# Changes to a minibinder against an Xcc1710-like protein

The target was an Xcc1710-like domain-containing protein from a Gammaproteobacteria bacterium.

Target sequence: MIPRPTRINMKFAEDNLSAENRITRYGSGFIEVGQQRFEHGILVFPDTAVRRWNCASIDQASQENLREIIDYQPELVLIGSGETFGFPDFALQAWLQQRRIGCEVMDSAAACRTFNVLVSEQRNVAAALLLP

Starting binder: NPSEDDLLREYLESSPRFLKRLVRIFRDLVRELIEAIRNGESPEEIRRLAEEVAAFARDIMQRYQQYERVRALIAARRAERQQ

Co-folded model of the target and the binder:
């Protein structure tokens, strides 16, 4: 059983999240998190380092390349499918459902905007983002 | 395929709840924009907020269109099974 964070621990986590893991800019071919620029797909979490998403297109999204999302156990993963909306394999959604992880798919720009707001609301959200 | 139908049905059940969350975010941004105008904040800040409001409106519209496409897909698949 994971203990509940205290009020001080929640404030520290919130401050770190606001300062370190905000998507600060995005555009064609790039996403910036804090002061770091990425020109490849990324996995973004509220309170840990950004990871590479080894995925070139939405149809390649898989349990294998989303393992770190599963390990993190967010309540919700936002999947940014790239410049335009596309569905990942339904098998992937089934795997997330079995692990009680919500899954919301949208184009990557929308995912970036939604991630920032949900993170600011202290939600346990992760994002898997292809480049816009 | 029953597992695919289950996933599509789950999507239709959960998507309205997530859409409601997006609408709440949109309303909060609109309120923030109105306050910025009332407080006489800079034209640059007002434009930034207006662009965010517009972006979320587009996100909501795209989500609704996606929801309708999934509904149509489920209906078409059921019609095919009825023969």

Structures and binding outcomes were all computed predictions, not measurements.

## Tyrosine at 56, leucine at 63, glutamate at 66

Tyrosine in place of Phe56, leucine in place of Arg63 and glutamate in place of Gln66: predicted to be a worse binder. These second-helix residues had touched target Arg113 and Val117, formed a salt bridge with target Glu104, and rested on target Phe85 and Phe87, respectively. No reliable complex emerged to separate their effects, and the starting binder remained the current lead.

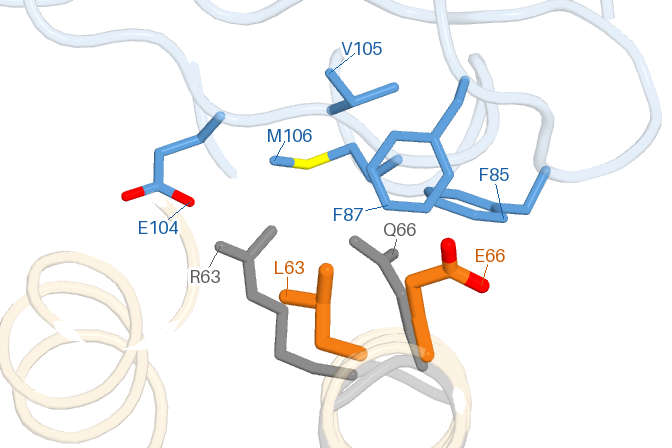
Leu63 and Glu66 overlaid on the earlier pose near target Phe85, Phe87 and Glu104, with old side chains gray, new ones orange and target residues blue. These views use one predicted model apiece and draw its polar contacts as dashes; the text follows the consensus of the predictions, so the two can differ.

## Leucine at 25

Leucine in place of Ile25 was predicted to improve binding. This first-helix position kept its contact with target Val117 and added Glu121 as the binder shifted. Leucine, branching farther from the backbone, may have fitted that target helix better. This design became the current lead.

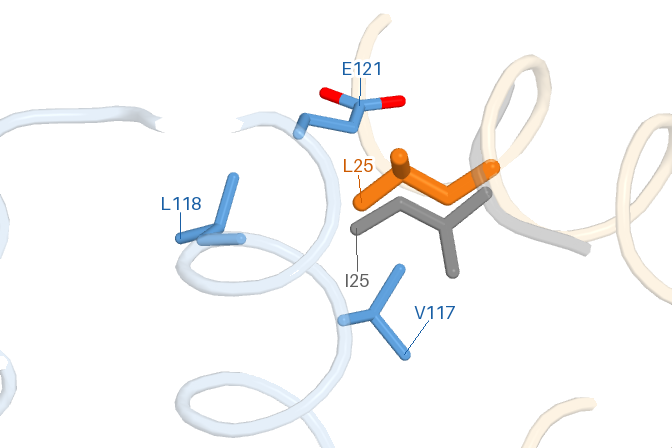
Leu25 near target Val117 and Glu121, with the old binder overlaid on the new pose.

## Isoleucine at 10, glutamate at 21

With isoleucine in place of Glu10 and glutamate in place of Arg21, predicted binding was about as tight as the current lead's. Position 21 traded packing on target Leu118 and a like-charge encounter with Arg123 for a salt bridge to that arginine, while Ile10 only grazed the target. The binder shifted and its Glu4 and Leu8 left target Phe90, perhaps offsetting the gain. Neither change was kept.

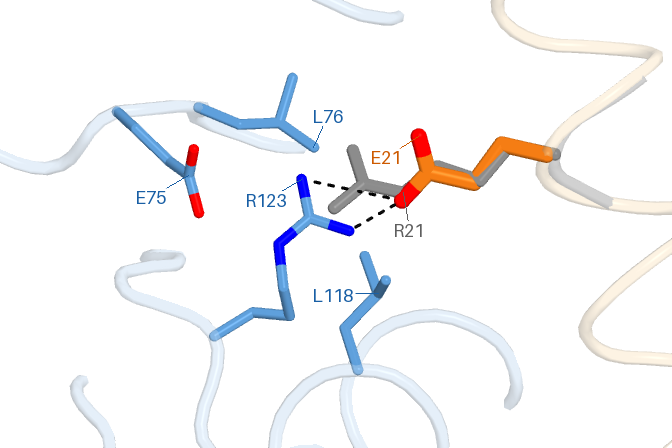
Glu21 near target Leu118 and Arg123.

## Histidine at 7, arginine at 59

Histidine in place of Leu7 and arginine in place of Asp59: a much worse binder, as modelled. Leu7 had lain against target Phe90 and Ala94, and Asp59 had paired with target Arg113, which an arginine could repel. Without a dependable model, neither change could be singled out, and both were dropped.

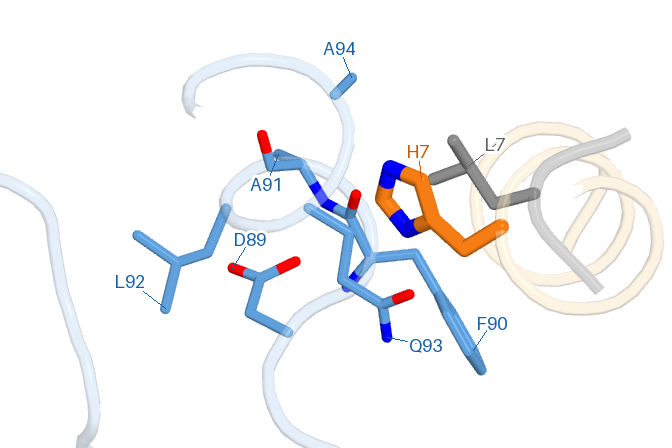
His7 overlaid on the earlier pose near target Phe90 and Ala94.

## Glutamine at 69

Glutamine in place of Arg69 was predicted to impair binding severely and was discarded. This second-helix arginine had no consistent target contact, yet without it the complex could not be modelled reliably. The contacts did not explain why.

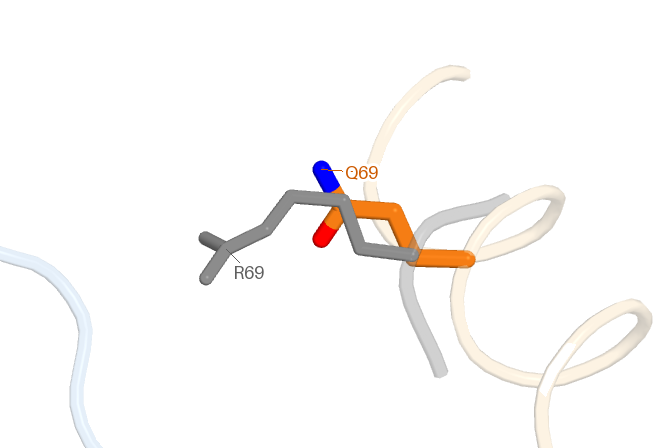
Gln69, with no target residue close enough to draw.

## Leucine at 18, tyrosine at 62

With leucine in place of Phe18 and tyrosine in place of Gln62, the design was predicted to bind far less tightly. Phe18 had covered target strand residues Glu104 and Met106, while Gln62 had only brushed target Asp107. Losing the broad ring or adding bulk at 62 might have spoiled the fit, but no trustworthy pose was available to tell. The current lead stood.

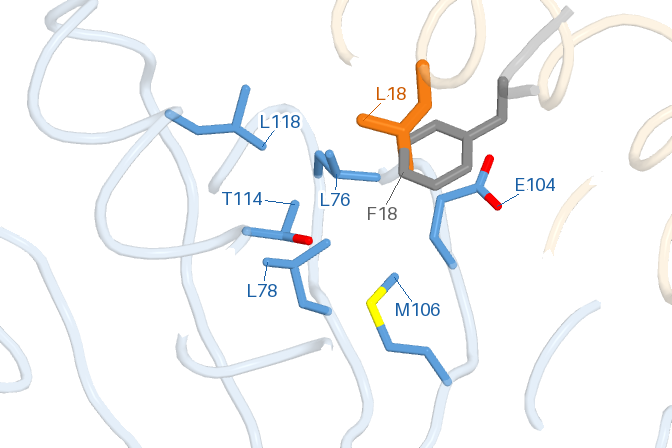
Leu18 near target Glu104 and Met106.

## Threonine at 52, leucine at 59

Threonine in place of Glu52 and leucine in place of Asp59: expected to be a much worse binder. Glu52 had no regular target partner, but leucine could not reproduce Asp59's salt bridge with target Arg113. That loss was a plausible, unisolated cause. The pose was uncertain, and the pair was dropped.

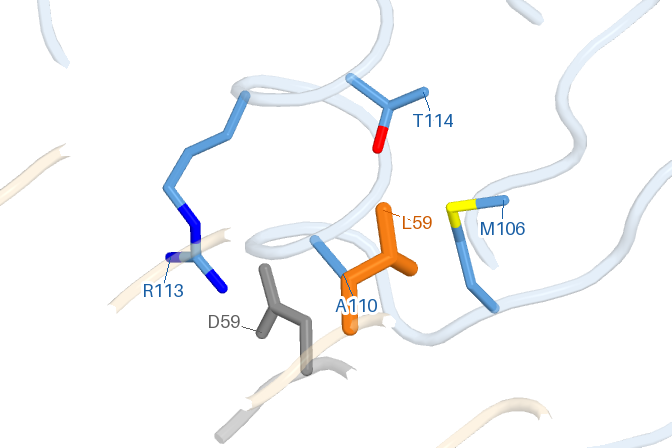
Leu59 near target Ala110 and Arg113.

## Glutamine at 7, glutamate at 21

Glutamine in place of Leu7 and glutamate in place of Arg21 were together expected to improve binding. Gln7 kept target Phe90, exchanged Ala94 for Phe87, and hydrogen-bonded to the target's Pro88 backbone, which leucine's side chain could not do. Glu21 again paired with target Arg123. As the binder shifted, its Glu4 and Leu8 left target Phe90, its Asp6 arrived there, and its Arg24 paired with target Glu121. Both changes entered the current lead, sharing the credit.

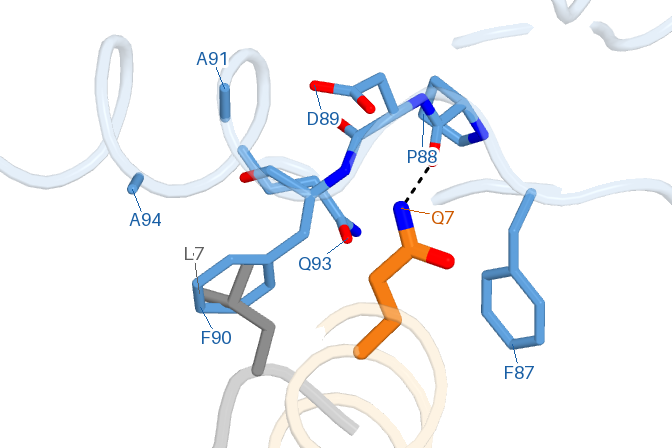
Gln7 near target Phe87, Pro88 and Phe90.

## Alanine at 66

With alanine in place of Gln66, binding was predicted to weaken. The glutamine had rested on target loop residue Phe85, and alanine was apparently too short to reach it in this pose. Gln66 stayed.

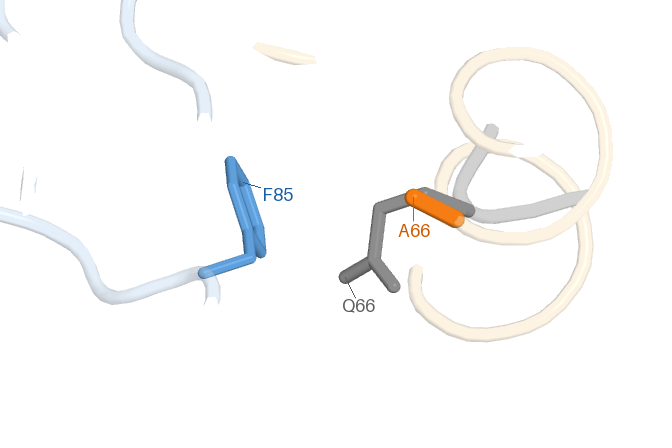
Ala66 near target Phe85.

## Threonine at 15

Threonine in place of Ser15: computed to be a worse binder. Neither residue held a contact with the target from this first-helix position, leaving the decline unexplained. Serine was retained.

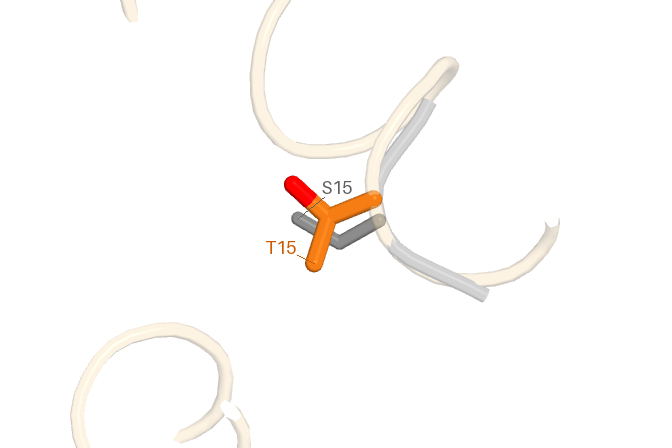
Thr15, with no target residue within drawing range.

## Isoleucine at 10, alanine at 66

Isoleucine in place of Glu10 and alanine in place of Gln66 were predicted to impair binding. Glu10 had skimmed target Gln97, whereas Ile10 lay against target Phe90. That hydrophobic contact seemingly did not compensate for Ala66 again losing target Phe85. The current lead was unchanged.

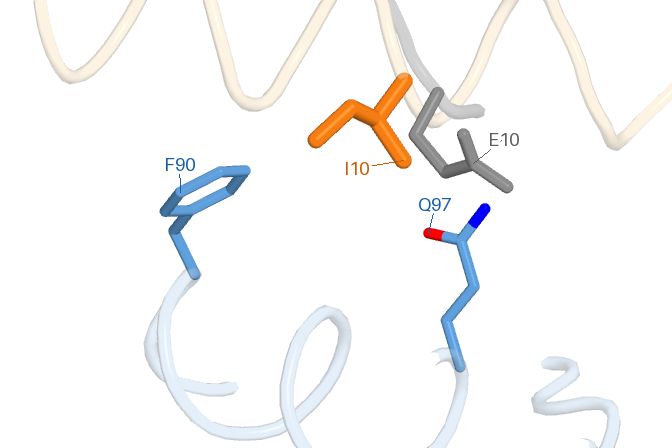
Ile10 near target Phe90 and Gln97.

## Methionine at 8, leucine at 63, alanine at 66

With methionine in place of Leu8, leucine in place of Arg63 and alanine in place of Gln66, the design was predicted to bind more tightly. Position 8 moved from target Phe87 to Phe90. Leu63 gave up arginine's salt bridge to target Glu104 and hydrogen bond to the Val105 backbone, only grazing both. In the shifted pose, Ala66 reached target Phe85 and Phe87, and binder Gln7 switched its hydrogen bond to the target's Ala91 backbone. Smaller side chains at 63 and 66 may together have let the second helix settle closer. All three changes joined the current lead.

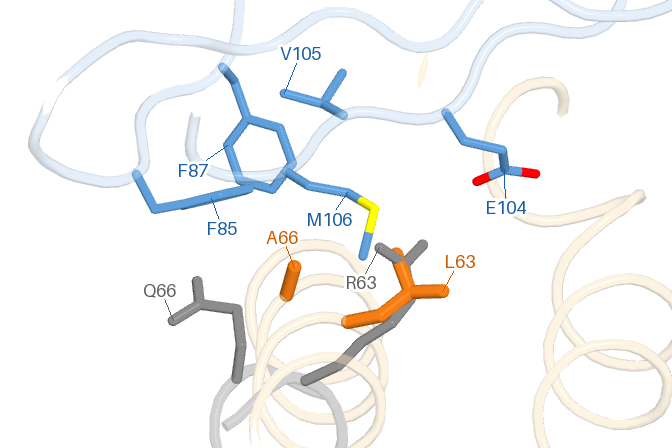
Leu63 and Ala66 near target Phe85, Phe87, Glu104 and Val105.

## Lysine at 71

Lysine in place of Arg71: predicted to be a much worse binder. Neither second-helix side chain steadily touched the target, but the binder moved, and its Glu10, Ser14 and Arg24 lost target Gln97, Glu104 and Glu121, respectively. Why so conservative a change moved it was unclear. Arg71 stayed.

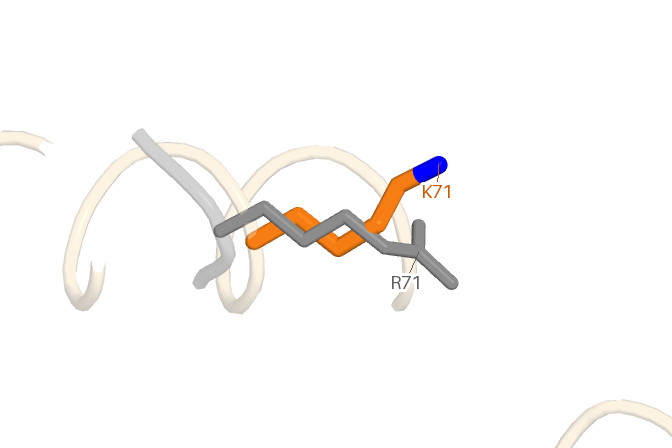
Lys71, with no target residue near enough to show.

## Isoleucine at 48, glycine at 64

Isoleucine in place of Arg48 and glycine in place of Tyr64 were predicted to improve binding. Arg48 had sat near the like-charged target Arg7, while Ile48 packed against target Pro5, plausibly replacing repulsion with hydrophobic contact. Position 64 had no lasting target contact either way, though an indirect contribution remained possible. Binder Tyr11 gained a hydrogen bond to the target's Val105 backbone and Leu63 reached target Met106, while binder Glu45 and Gln62 lost their bonds to target Arg7 and Asp107. This became the current lead.

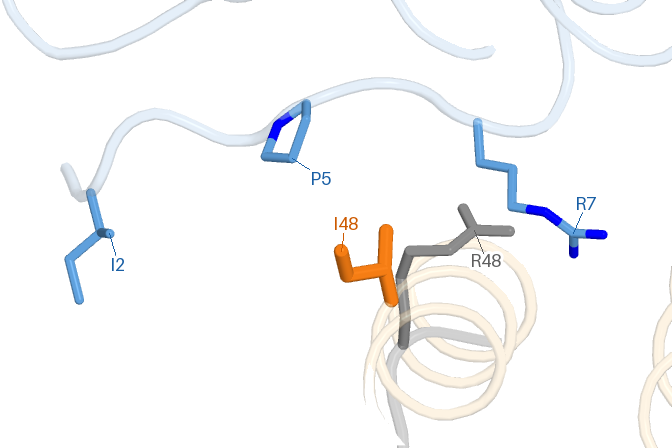
Ile48 near target Pro5 and Arg7.

## Threonine at 15, with Ile48 and Gly64 present

With threonine in place of Ser15, predicted binding was weaker than the current lead's. Unlike the serine, Thr15 hydrogen-bonded to target Glu104, but binder Tyr67 lost its bond to that residue and Tyr11 lost target Val105. Since threonine had also fared worse without that exchange, its branching may simply have suited this helical site poorly. Ser15 stayed.

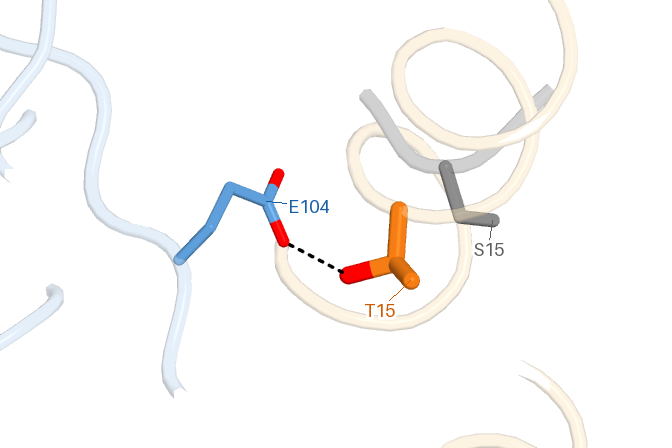
Thr15 near target Glu104.

## Leucine at 26, lysine at 28

Leucine in place of Phe26 and lysine in place of Asp28: predicted to be about neutral for binding. Position 26 stayed away from the target, while Lys28 turned a like-charge pairing with target Glu121 into a salt bridge. That glutamate already had binder Arg24 as a partner, which may have limited the benefit. Neither change was kept.

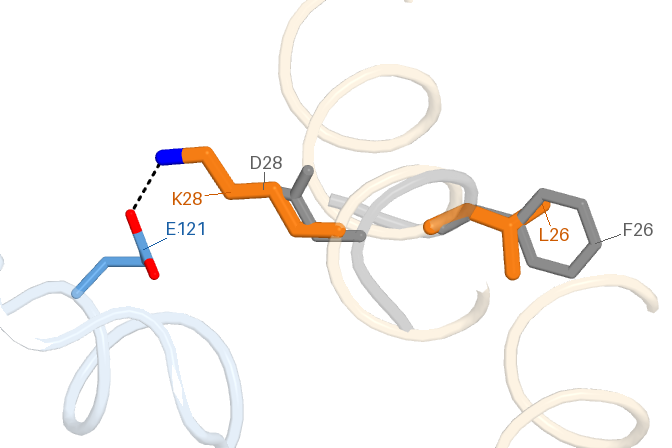
Lys28 and Leu26, shown with target Glu121.

## Tyrosine at 18 and 41, aspartate at 51

Tyrosine in place of Phe18, tyrosine in place of Glu41 and aspartate in place of Glu51 were expected to impair binding greatly. Tyr18 kept target Leu76 and Glu104, adding Gly102 and a hydrogen bond to the Glu75 backbone. However, loop position 41 lost its salt bridge to target Arg7, and position 51 its faint contact with target Arg4. Binder Tyr11 and Ser14 also lost target Val105 and Glu104. These losses may have outweighed the gains, and all three changes were dropped.

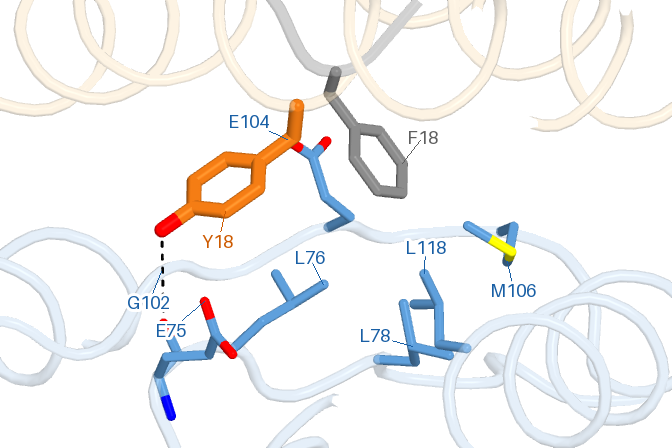
Tyr18 near target Glu75, Leu76, Gly102 and Glu104.

## What the predictions favored

The best design carried Gln7, Met8, Glu21, Leu25, Ile48, Leu63, Gly64 and Ala66. It was predicted to bind far better than the starting binder, with a confidently modelled interface.

Final binder: NPSEDDQMREYLESSPRFLKELVRLFRDLVRELIEAIRNGESPEEIRILAEEVAAFARDIMQLGQAYERVRALIAARRAERQQ

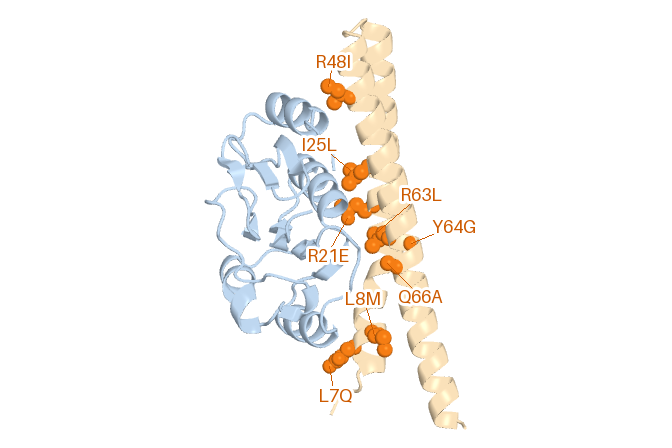
The final complex, with the target pale blue, the binder pale orange and changed side chains as orange spheres.

The predictions favored covering the target's hydrophobic surface with both helices. On the first, Gln7, Met8 and Tyr11 met target Phe90, aromatic Phe18 lay on target Leu76, and Leu25 on target Val117. On the second, Ile48 met target Pro5, Phe56 met target Val117, and Leu63 met target Met106. Ala66 and Val70 covered target Phe85 and Phe87, though alanine was favored only alongside Met8 and Leu63.

Polar positions in the favored model complemented the target: acidic Glu21, Glu41 and Asp59 faced target Arg123, Arg7 and Arg113, basic Arg24 faced target Glu121, and the hydroxyls of Ser14 and Tyr67 met target Glu104.

The predictions argued against threonine at binder position 15, glutamine at 69 and lysine at 71. Replacing binder Phe18 or Asp59 also looked risky, although both were only changed in combinations. A new salt bridge or hydrogen bond did not guarantee better predicted binding, especially when established contacts were lost elsewhere.